The target is a mobilization protein from Brucellaceae, possibly a single domain of it.

Target sequence: MASSKQQAERLRKQRERQKEYRDRMRAERKPTRDDVARVFLHFMIAKAMKSGNQDGMEKLIDLLLDGLADQGFDKDASLDVIDDLIDR

Starting binder sequence: PPPPSPAWARELMAVLASLGESIVDQREREVRAVPGDDRAGRAELARDLRMLRLITIVAYRAYERAVGGNVDPEARRRVASILRRADELLRMLQ

Here is the predicted structure of the unmutated complex.
Amino acid sequence: MASSKQQAERLRKQRERQKEYRDRMRAERKPTRDDVARVFLHFMIAKAMKSGNQDGMEKLIDLLLDGLADQGFDKDASLDVIDDLIDR
Amino acid sequence: PPPPSPAWARELMAVLASLGESIVDQREREVRAVPGDDRAGRAELARDLRMLRLITIVAYRAYERAVGGNVDPEARRRVASILRRADELLRMLQ
Repeated sequence: MASSKQQAERLRKQRERQKEYRDRMRAERKPTRDDVARVFLHFMIAKAMKSGNQDGMEKLIDLLLDGLADQGFDKDASLDVIDDLIDR
Repeated sequence: PPPPSPAWARELMAVLASLGESIVDQREREVRAVPGDDRAGRAELARDLRMLRLITIVAYRAYERAVGGNVDPEARRRVASILRRADELLRMLQ
């Protein structure tokens, strides 16, 4: 009973520290690395599509799939994610 | 996970330079066509050119790191050209 209470209090404290971190990041208006990467990728896709360089876009997709495969990601699943990004 | 190979990074940088060149080509046509009194259109073009500059710099620095500073002179020249052209267009939009 007392041991279960102590564990519950530790988990509550841990959740509070995580919330404080997230709140600080939002209050400082700092983007994460993933936020910045998402903005860059969306910009490149949107503007490159409008530029008409289809060959460059195809080569980019092939290189992304190769790089993801080298890290152990499934190519079909990776292509689905890339197609989602392009549709945006 | 292993770092990206230098060969892959060189191919990616060449592709990104090709895309960046195409984007600058398109933006140049748009800058030449935009009316001088179209403040919103000019602001949008300027924002896009500043974003292209930033992405190009970030991509080149990542490439430089991936190849241990052993950058291709052609890649350096292409990136420098993209950045110079973007700056020229930004000055035209002032």

Nothing here has been tested at the bench, and every structure and every change in binding is a computed prediction.

The first candidate carries L19Y, in the binder's first helix. Its predicted binding falls far behind that of the starting design. The original leucine lies against target residues M44, N53, G56, M57 and L60, a largely nonpolar patch. With tyrosine the binder cannot be placed reliably on the target, perhaps because the rigid ring and its hydroxyl do not fit this space. The starting design remains the current lead.

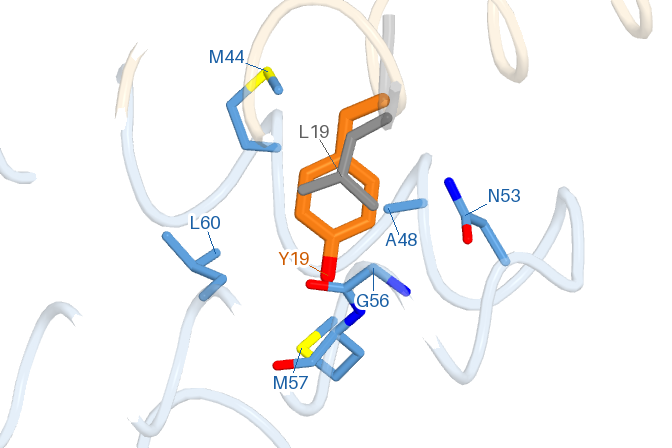
L19Y beside target M44, N53, G56, M57 and L60, with the old side chain in gray, the new one in orange and target residues in blue. Throughout, dashed lines are the polar contacts of just the one model drawn; the text goes by what most predictions agree on, which may be fewer bonds.

The next candidate combines W8Y and E11R in the first helix with L52F in the second. Together they are predicted to help binding. Y8 keeps the tryptophan's hydrogen bond to the backbone of target L63 and still rests against L63 and G67. R11 touches target L63 as the glutamate did, and F52 takes over the leucine's contact with target F43, where a pairing of aromatic rings may be favorable. Binder L19 and I23 lose touch with target M44, however, and binder V58 with target F40. The contacts do not reveal which mutation brings the gain, and all three enter the current lead.

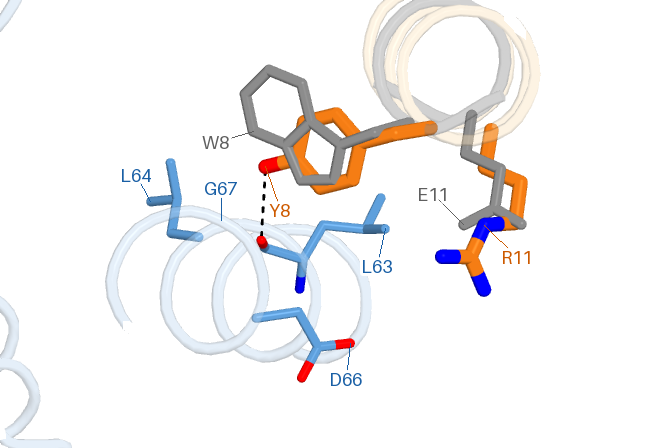
W8Y and E11R with target L63, L64, D66 and G67.

For L16Y with L19I, the calculation suggests essentially unchanged binding. Binder L16 only grazes target L60, whereas the longer tyrosine reaches target M44. Isoleucine at position 19 keeps target G56 and L60 and picks up A48, but gives up N53 and M57. A gain at one position may offset a loss at the other. Neither mutation is kept.

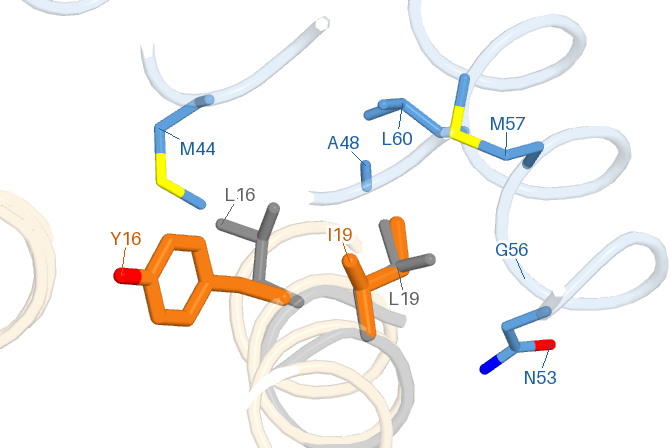
L16Y and L19I with target M44, A48, N53, G56, M57 and L60.

With L16F and S22F, predicted binding strength is far lower than for the current lead. No dependable model of the complex emerges. Binder L16 had little contact to lose, but S22 sits against target N53 and hydrogen-bonds to it. Phenylalanine cannot make that bond and needs much more room. This is a plausible cause, although L16F may contribute, and both are discarded.

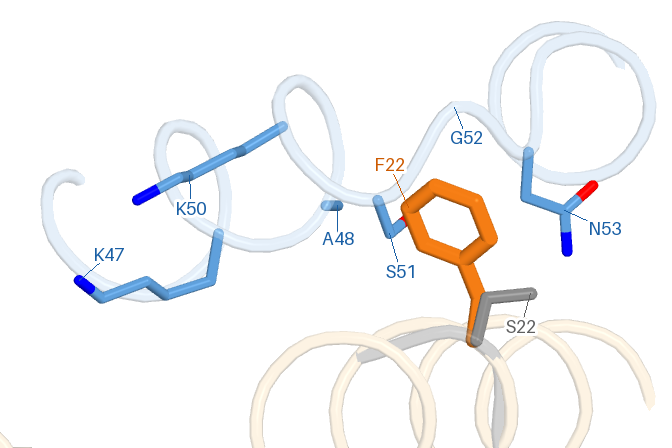
S22F, laid onto the earlier design's pose, with target K47, A48, K50, S51 and N53.

The following candidate pairs P1S with D48E. Its modelled binding surpasses that of the current lead. Position 1, at the binder's N-terminus, has no lasting contact with the target as either proline or serine. In the second helix, E48 does what the aspartate did, lying against target F43 and K47 and forming a salt bridge with K47. Its extra methylene may let the charges meet more comfortably, but the contacts are unchanged and neither mutation is tested alone. Both are carried forward.

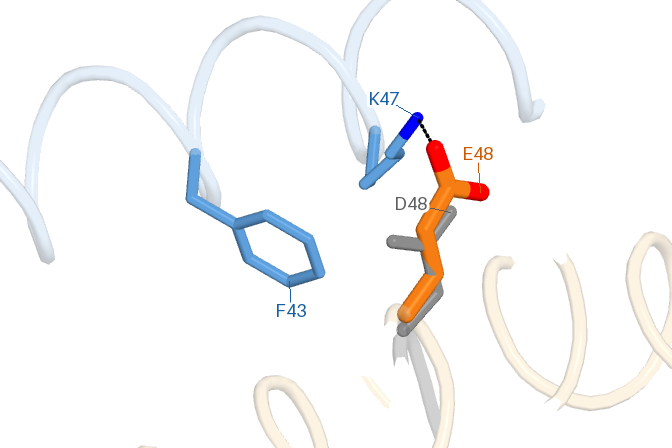
D48E with target F43 and K47.

I55V, in the second helix, is expected to hurt binding. The isoleucine touches target F40, F43 and M44, while valine, shorter by one carbon, keeps F40 and M44 but no longer reaches F43. Even a conservative trim appears to leave this hydrophobic patch less well filled, so I55 stays.

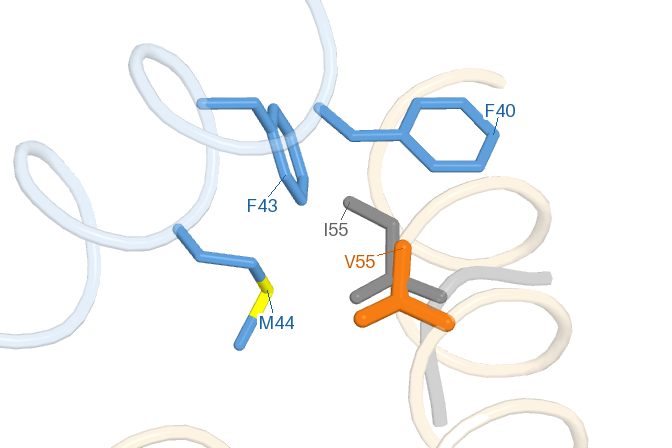
I55V with target F40, F43 and M44.

Modelling L12W, E48R and M51W together suggests much poorer binding. The binder's position becomes uncertain, so only the old contacts offer guidance. Binder L12 meets target L63 and binder M51 meets target F40 and F43, and tryptophan may crowd either site. E48R also replaces the salt-bridge partner of target K47 with a like charge. Any of these could be responsible, and none is kept.

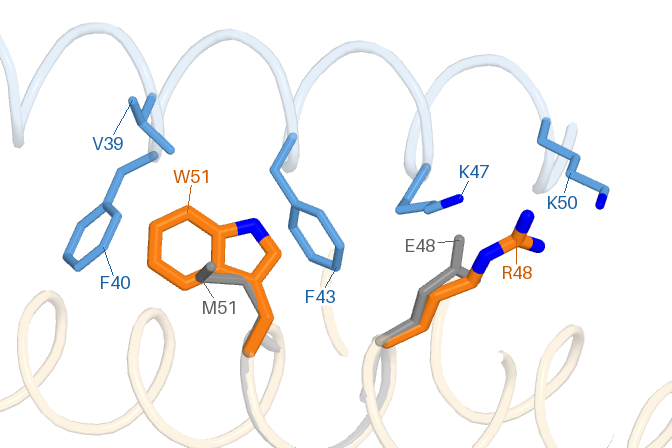
M51W and E48R, laid onto the earlier design's pose, with target V39, F40, F43, K47 and K50.

For the L19P candidate, computed binding strength lies far below that of the current lead. The leucine's contacts with target N53, G56, M57 and L60 give way to a complex that cannot be modelled with confidence. Proline lacks both leucine's reach and the backbone NH needed for helical hydrogen bonding, so it probably distorts the first helix as well as vacating the site. It is rejected.

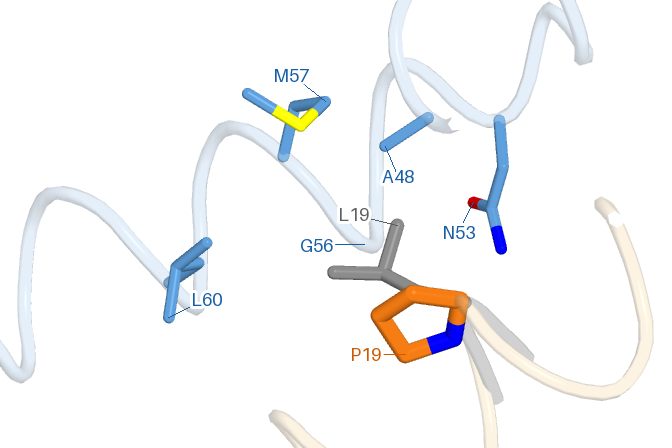
L19P, laid onto the earlier design's pose, with target A48, N53, G56, M57 and L60.

Next comes L19I alone, whose predicted binding trails that of the current lead. As before, isoleucine keeps target G56 and L60 and trades N53 and M57 for A48. The disturbance also spreads: binder R27 loses contact with target K47, and binder E48 and F52 with target F43. Isoleucine matches leucine in size but branches nearer the backbone, so shape seems to matter here as well as hydrophobicity. L16Y may have masked this cost earlier, although that candidate came from a different lead. L19 is retained.

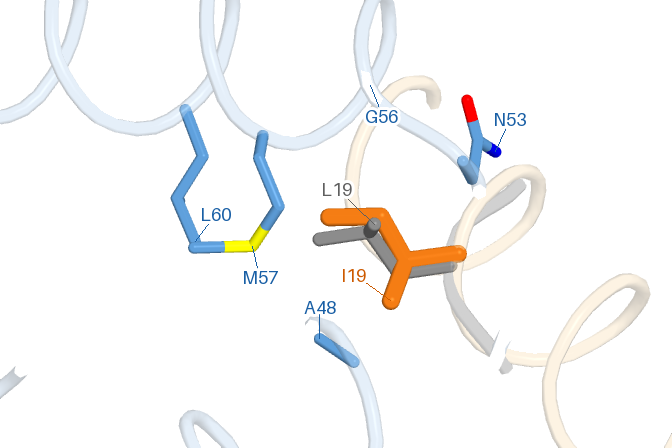
L19I with target A48, N53, G56, M57 and L60.

R27F, farther along the first helix, is predicted to aid binding. The arginine touches target K47, but holds its positive charge close to both K47 and K50. Phenylalanine keeps the contact with K47 without that charge, and binder Q26 gains a contact with target K50. The likely benefit is relief of repulsion, together with a flat nonpolar face for the lysine's hydrocarbon chain to lie on. This candidate becomes the current lead.

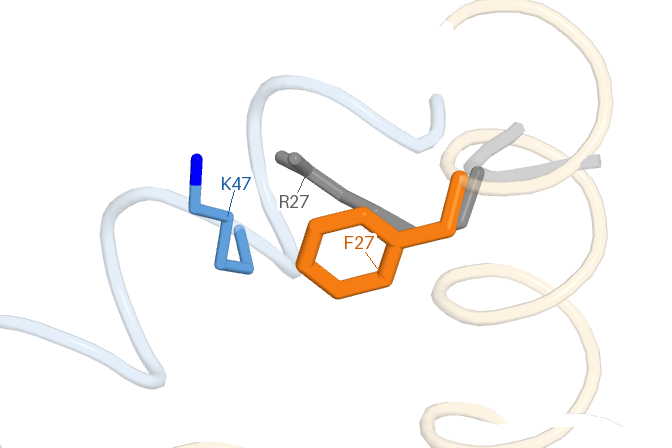
R27F with target K47.

The calculation for V15D, in the first helix, points to much weaker binding. Valine nestles against target K59, L60 and L63, whereas aspartate makes only glancing contact with them. Binder S18 also loses its hydrogen bonds to target N53. A nearby lysine might seem to invite an acid, but the target's leucines offer a carboxylate nothing in return for the water it must shed. That probably explains the loss, and V15 stays.

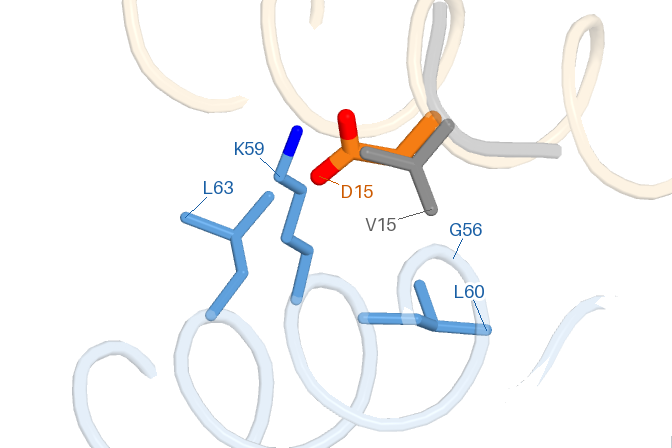
V15D with target G56, K59, L60 and L63.

With M51R, in the second helix, predicted binding strength is lower than for the current lead. Methionine touches both target F40 and F43, while arginine keeps only F43. Both side chains are long and flexible, but a charged tip appears to suit this aromatic surface less well than a nonpolar thioether. The mutation is dropped.

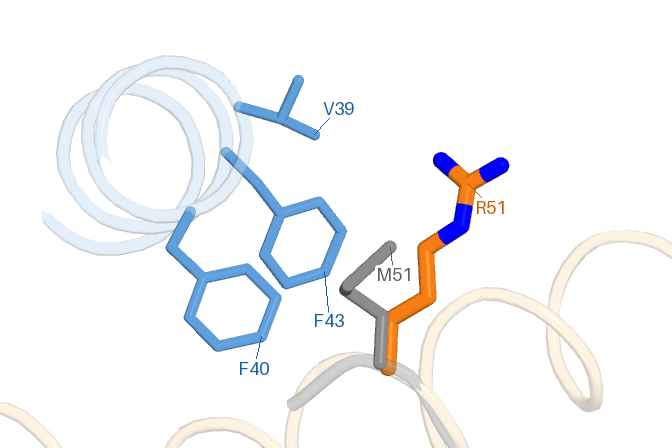
M51R with target V39, F40 and F43.

Another candidate brings together Y8K, R11F and L19M. Its modelled binding lags far behind that of the current lead, and no reliable arrangement of the two proteins is found. Lysine removes the ring that covered target L63 and G67, along with the hydroxyl available for hydrogen bonding. Phenylalanine changes another neighbor of target L63, and methionine replaces the branched leucine beside target M57 and L60. Their effects cannot be separated, and all are set aside.

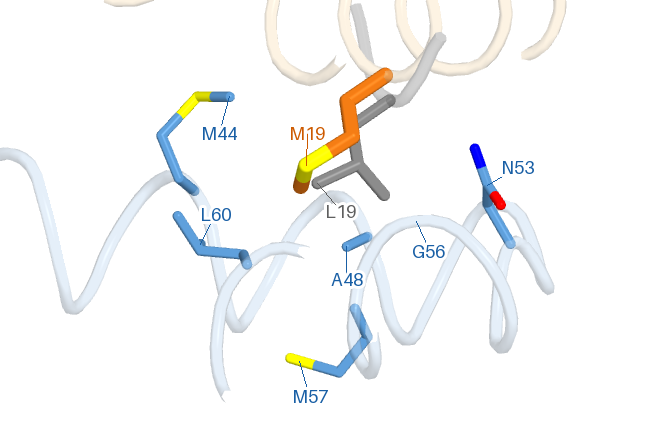
L19M with target M44, A48, N53, G56, M57 and L60.

L19F, S22D and E48K together are expected to harm binding severely. With no trustworthy complex to inspect, the explanation rests on the old contacts. Phenylalanine puts a ring where tyrosine already fared badly, aspartate alters a hydrogen-bonding partner of target N53, and lysine sets a positive charge opposite target K47 in place of the salt bridge. Each is a plausible liability, and the current lead stands.

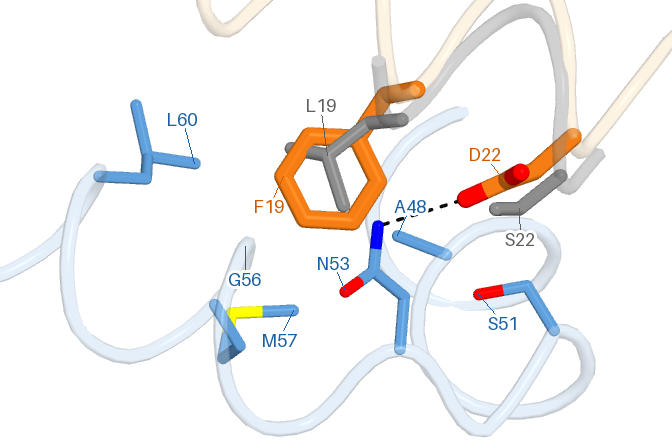
L19F and S22D with target A48, S51, N53, G56, M57 and L60.

For R11I with S22F, the prediction is far poorer binding. The binder again has no well-defined placement. Isoleucine could in principle suit the contact that R11 makes with target L63, but phenylalanine removes the serine's hydrogen bond to target N53. Both candidates containing S22F have fared very badly, which casts suspicion on it without clearing R11I. Neither is kept.

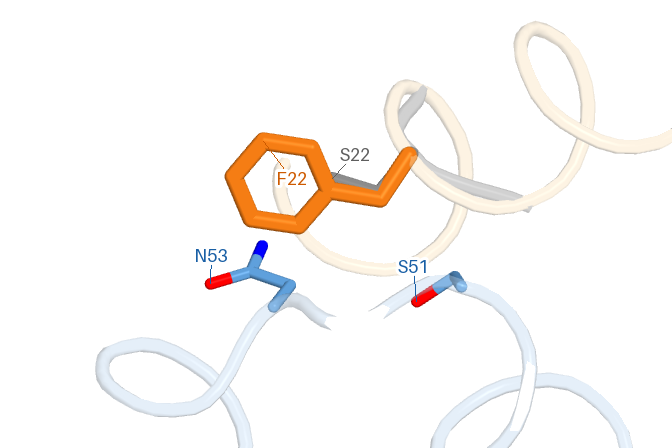
S22F, laid onto the earlier design's pose, with target S51 and N53.

With V15D, I23Q and E30D, computed binding strength is far below that of the current lead, and the modelled complex is unreliable. V15D was very damaging alone and could account for this. In addition, glutamine makes the isoleucine's contact with target K47 and A48 more polar, and aspartate shortens the side chain that forms a salt bridge with target K50. Little can be concluded about these two mutations, and the candidate is discarded.

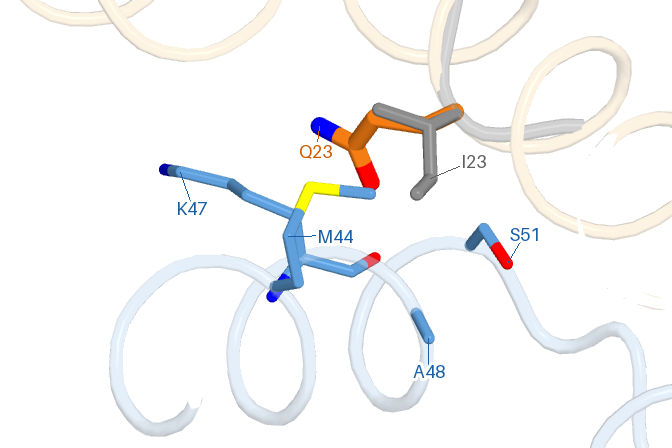
I23Q, laid onto the earlier design's pose, with target M44, K47, A48 and S51.

A further candidate carries Y8G, L12A and S22H. Its predicted binding falls well short of the current lead's, a large loss that leaves the binder's placement unresolved. Glycine and alanine strip away much of the surface that met target L63, and glycine also tends to loosen a helix. Histidine can form hydrogen bonds, but may be too bulky for the serine's place beside target N53. The blame cannot be apportioned, and none is adopted.

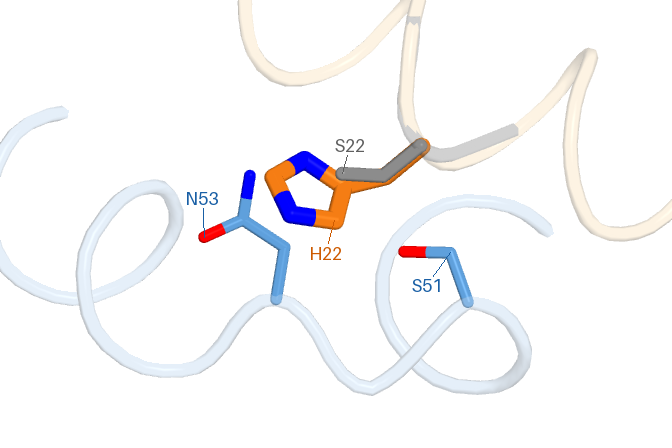
S22H, laid onto the earlier design's pose, with target S51 and N53.

The best design overall is therefore the R27F candidate, which also carries P1S, W8Y, E11R, D48E and L52F. It is predicted to bind far better than the starting design, and its interface is modelled with confidence.

Final binder sequence: SPPPSPAYARRLMAVLASLGESIVDQFEREVRAVPGDDRAGRAELARELRMFRLITIVAYRAYERAVGGNVDPEARRRVASILRRADELLRMLQ

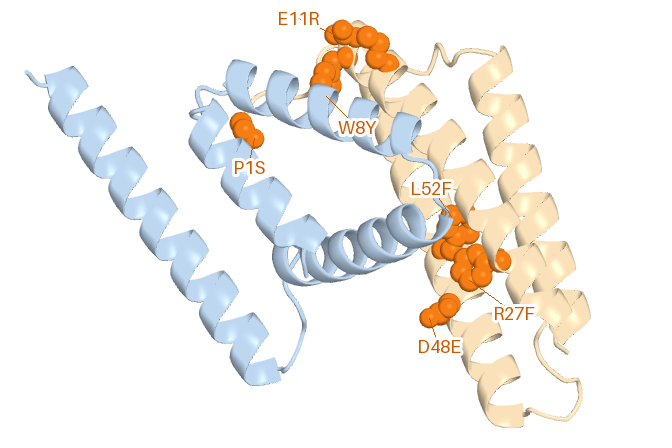
The final complex, with the target in pale blue, the binder in pale orange and the side chains that differ from the start as orange spheres.

The predictions favor a binder that covers the target's hydrophobic surface with closely fitting side chains from two helices. On the first helix, position 15 calls for a nonpolar residue such as valine against target K59, L60 and L63. Position 19 favors leucine beside target G56, M57 and L60, since tyrosine, proline and even isoleucine each lower predicted binding. An aromatic hydrogen-bond donor at position 8 and leucine at position 12 cover target L63, though neither position is tested alone. On the second helix, M51, F52, L54, I55 and V58 cover the patch formed by target F40, F43 and M44, with the clearest support for an uncharged side chain at 51 and the full reach of isoleucine at 55.

Around this core, the predictions favor small hydrogen-bonding residues, S18 and S22, next to target N53. Target K47 and K50 are best met by acidic or neutral partners: binder E48 and E30 supply salt bridges, and phenylalanine does better than arginine at position 27. The changes to avoid are charges in the hydrophobic contacts, positive residues facing those lysines and proline within the interface helix. Bulk at position 22 also looks unfavorable, although that evidence comes only from combined mutations.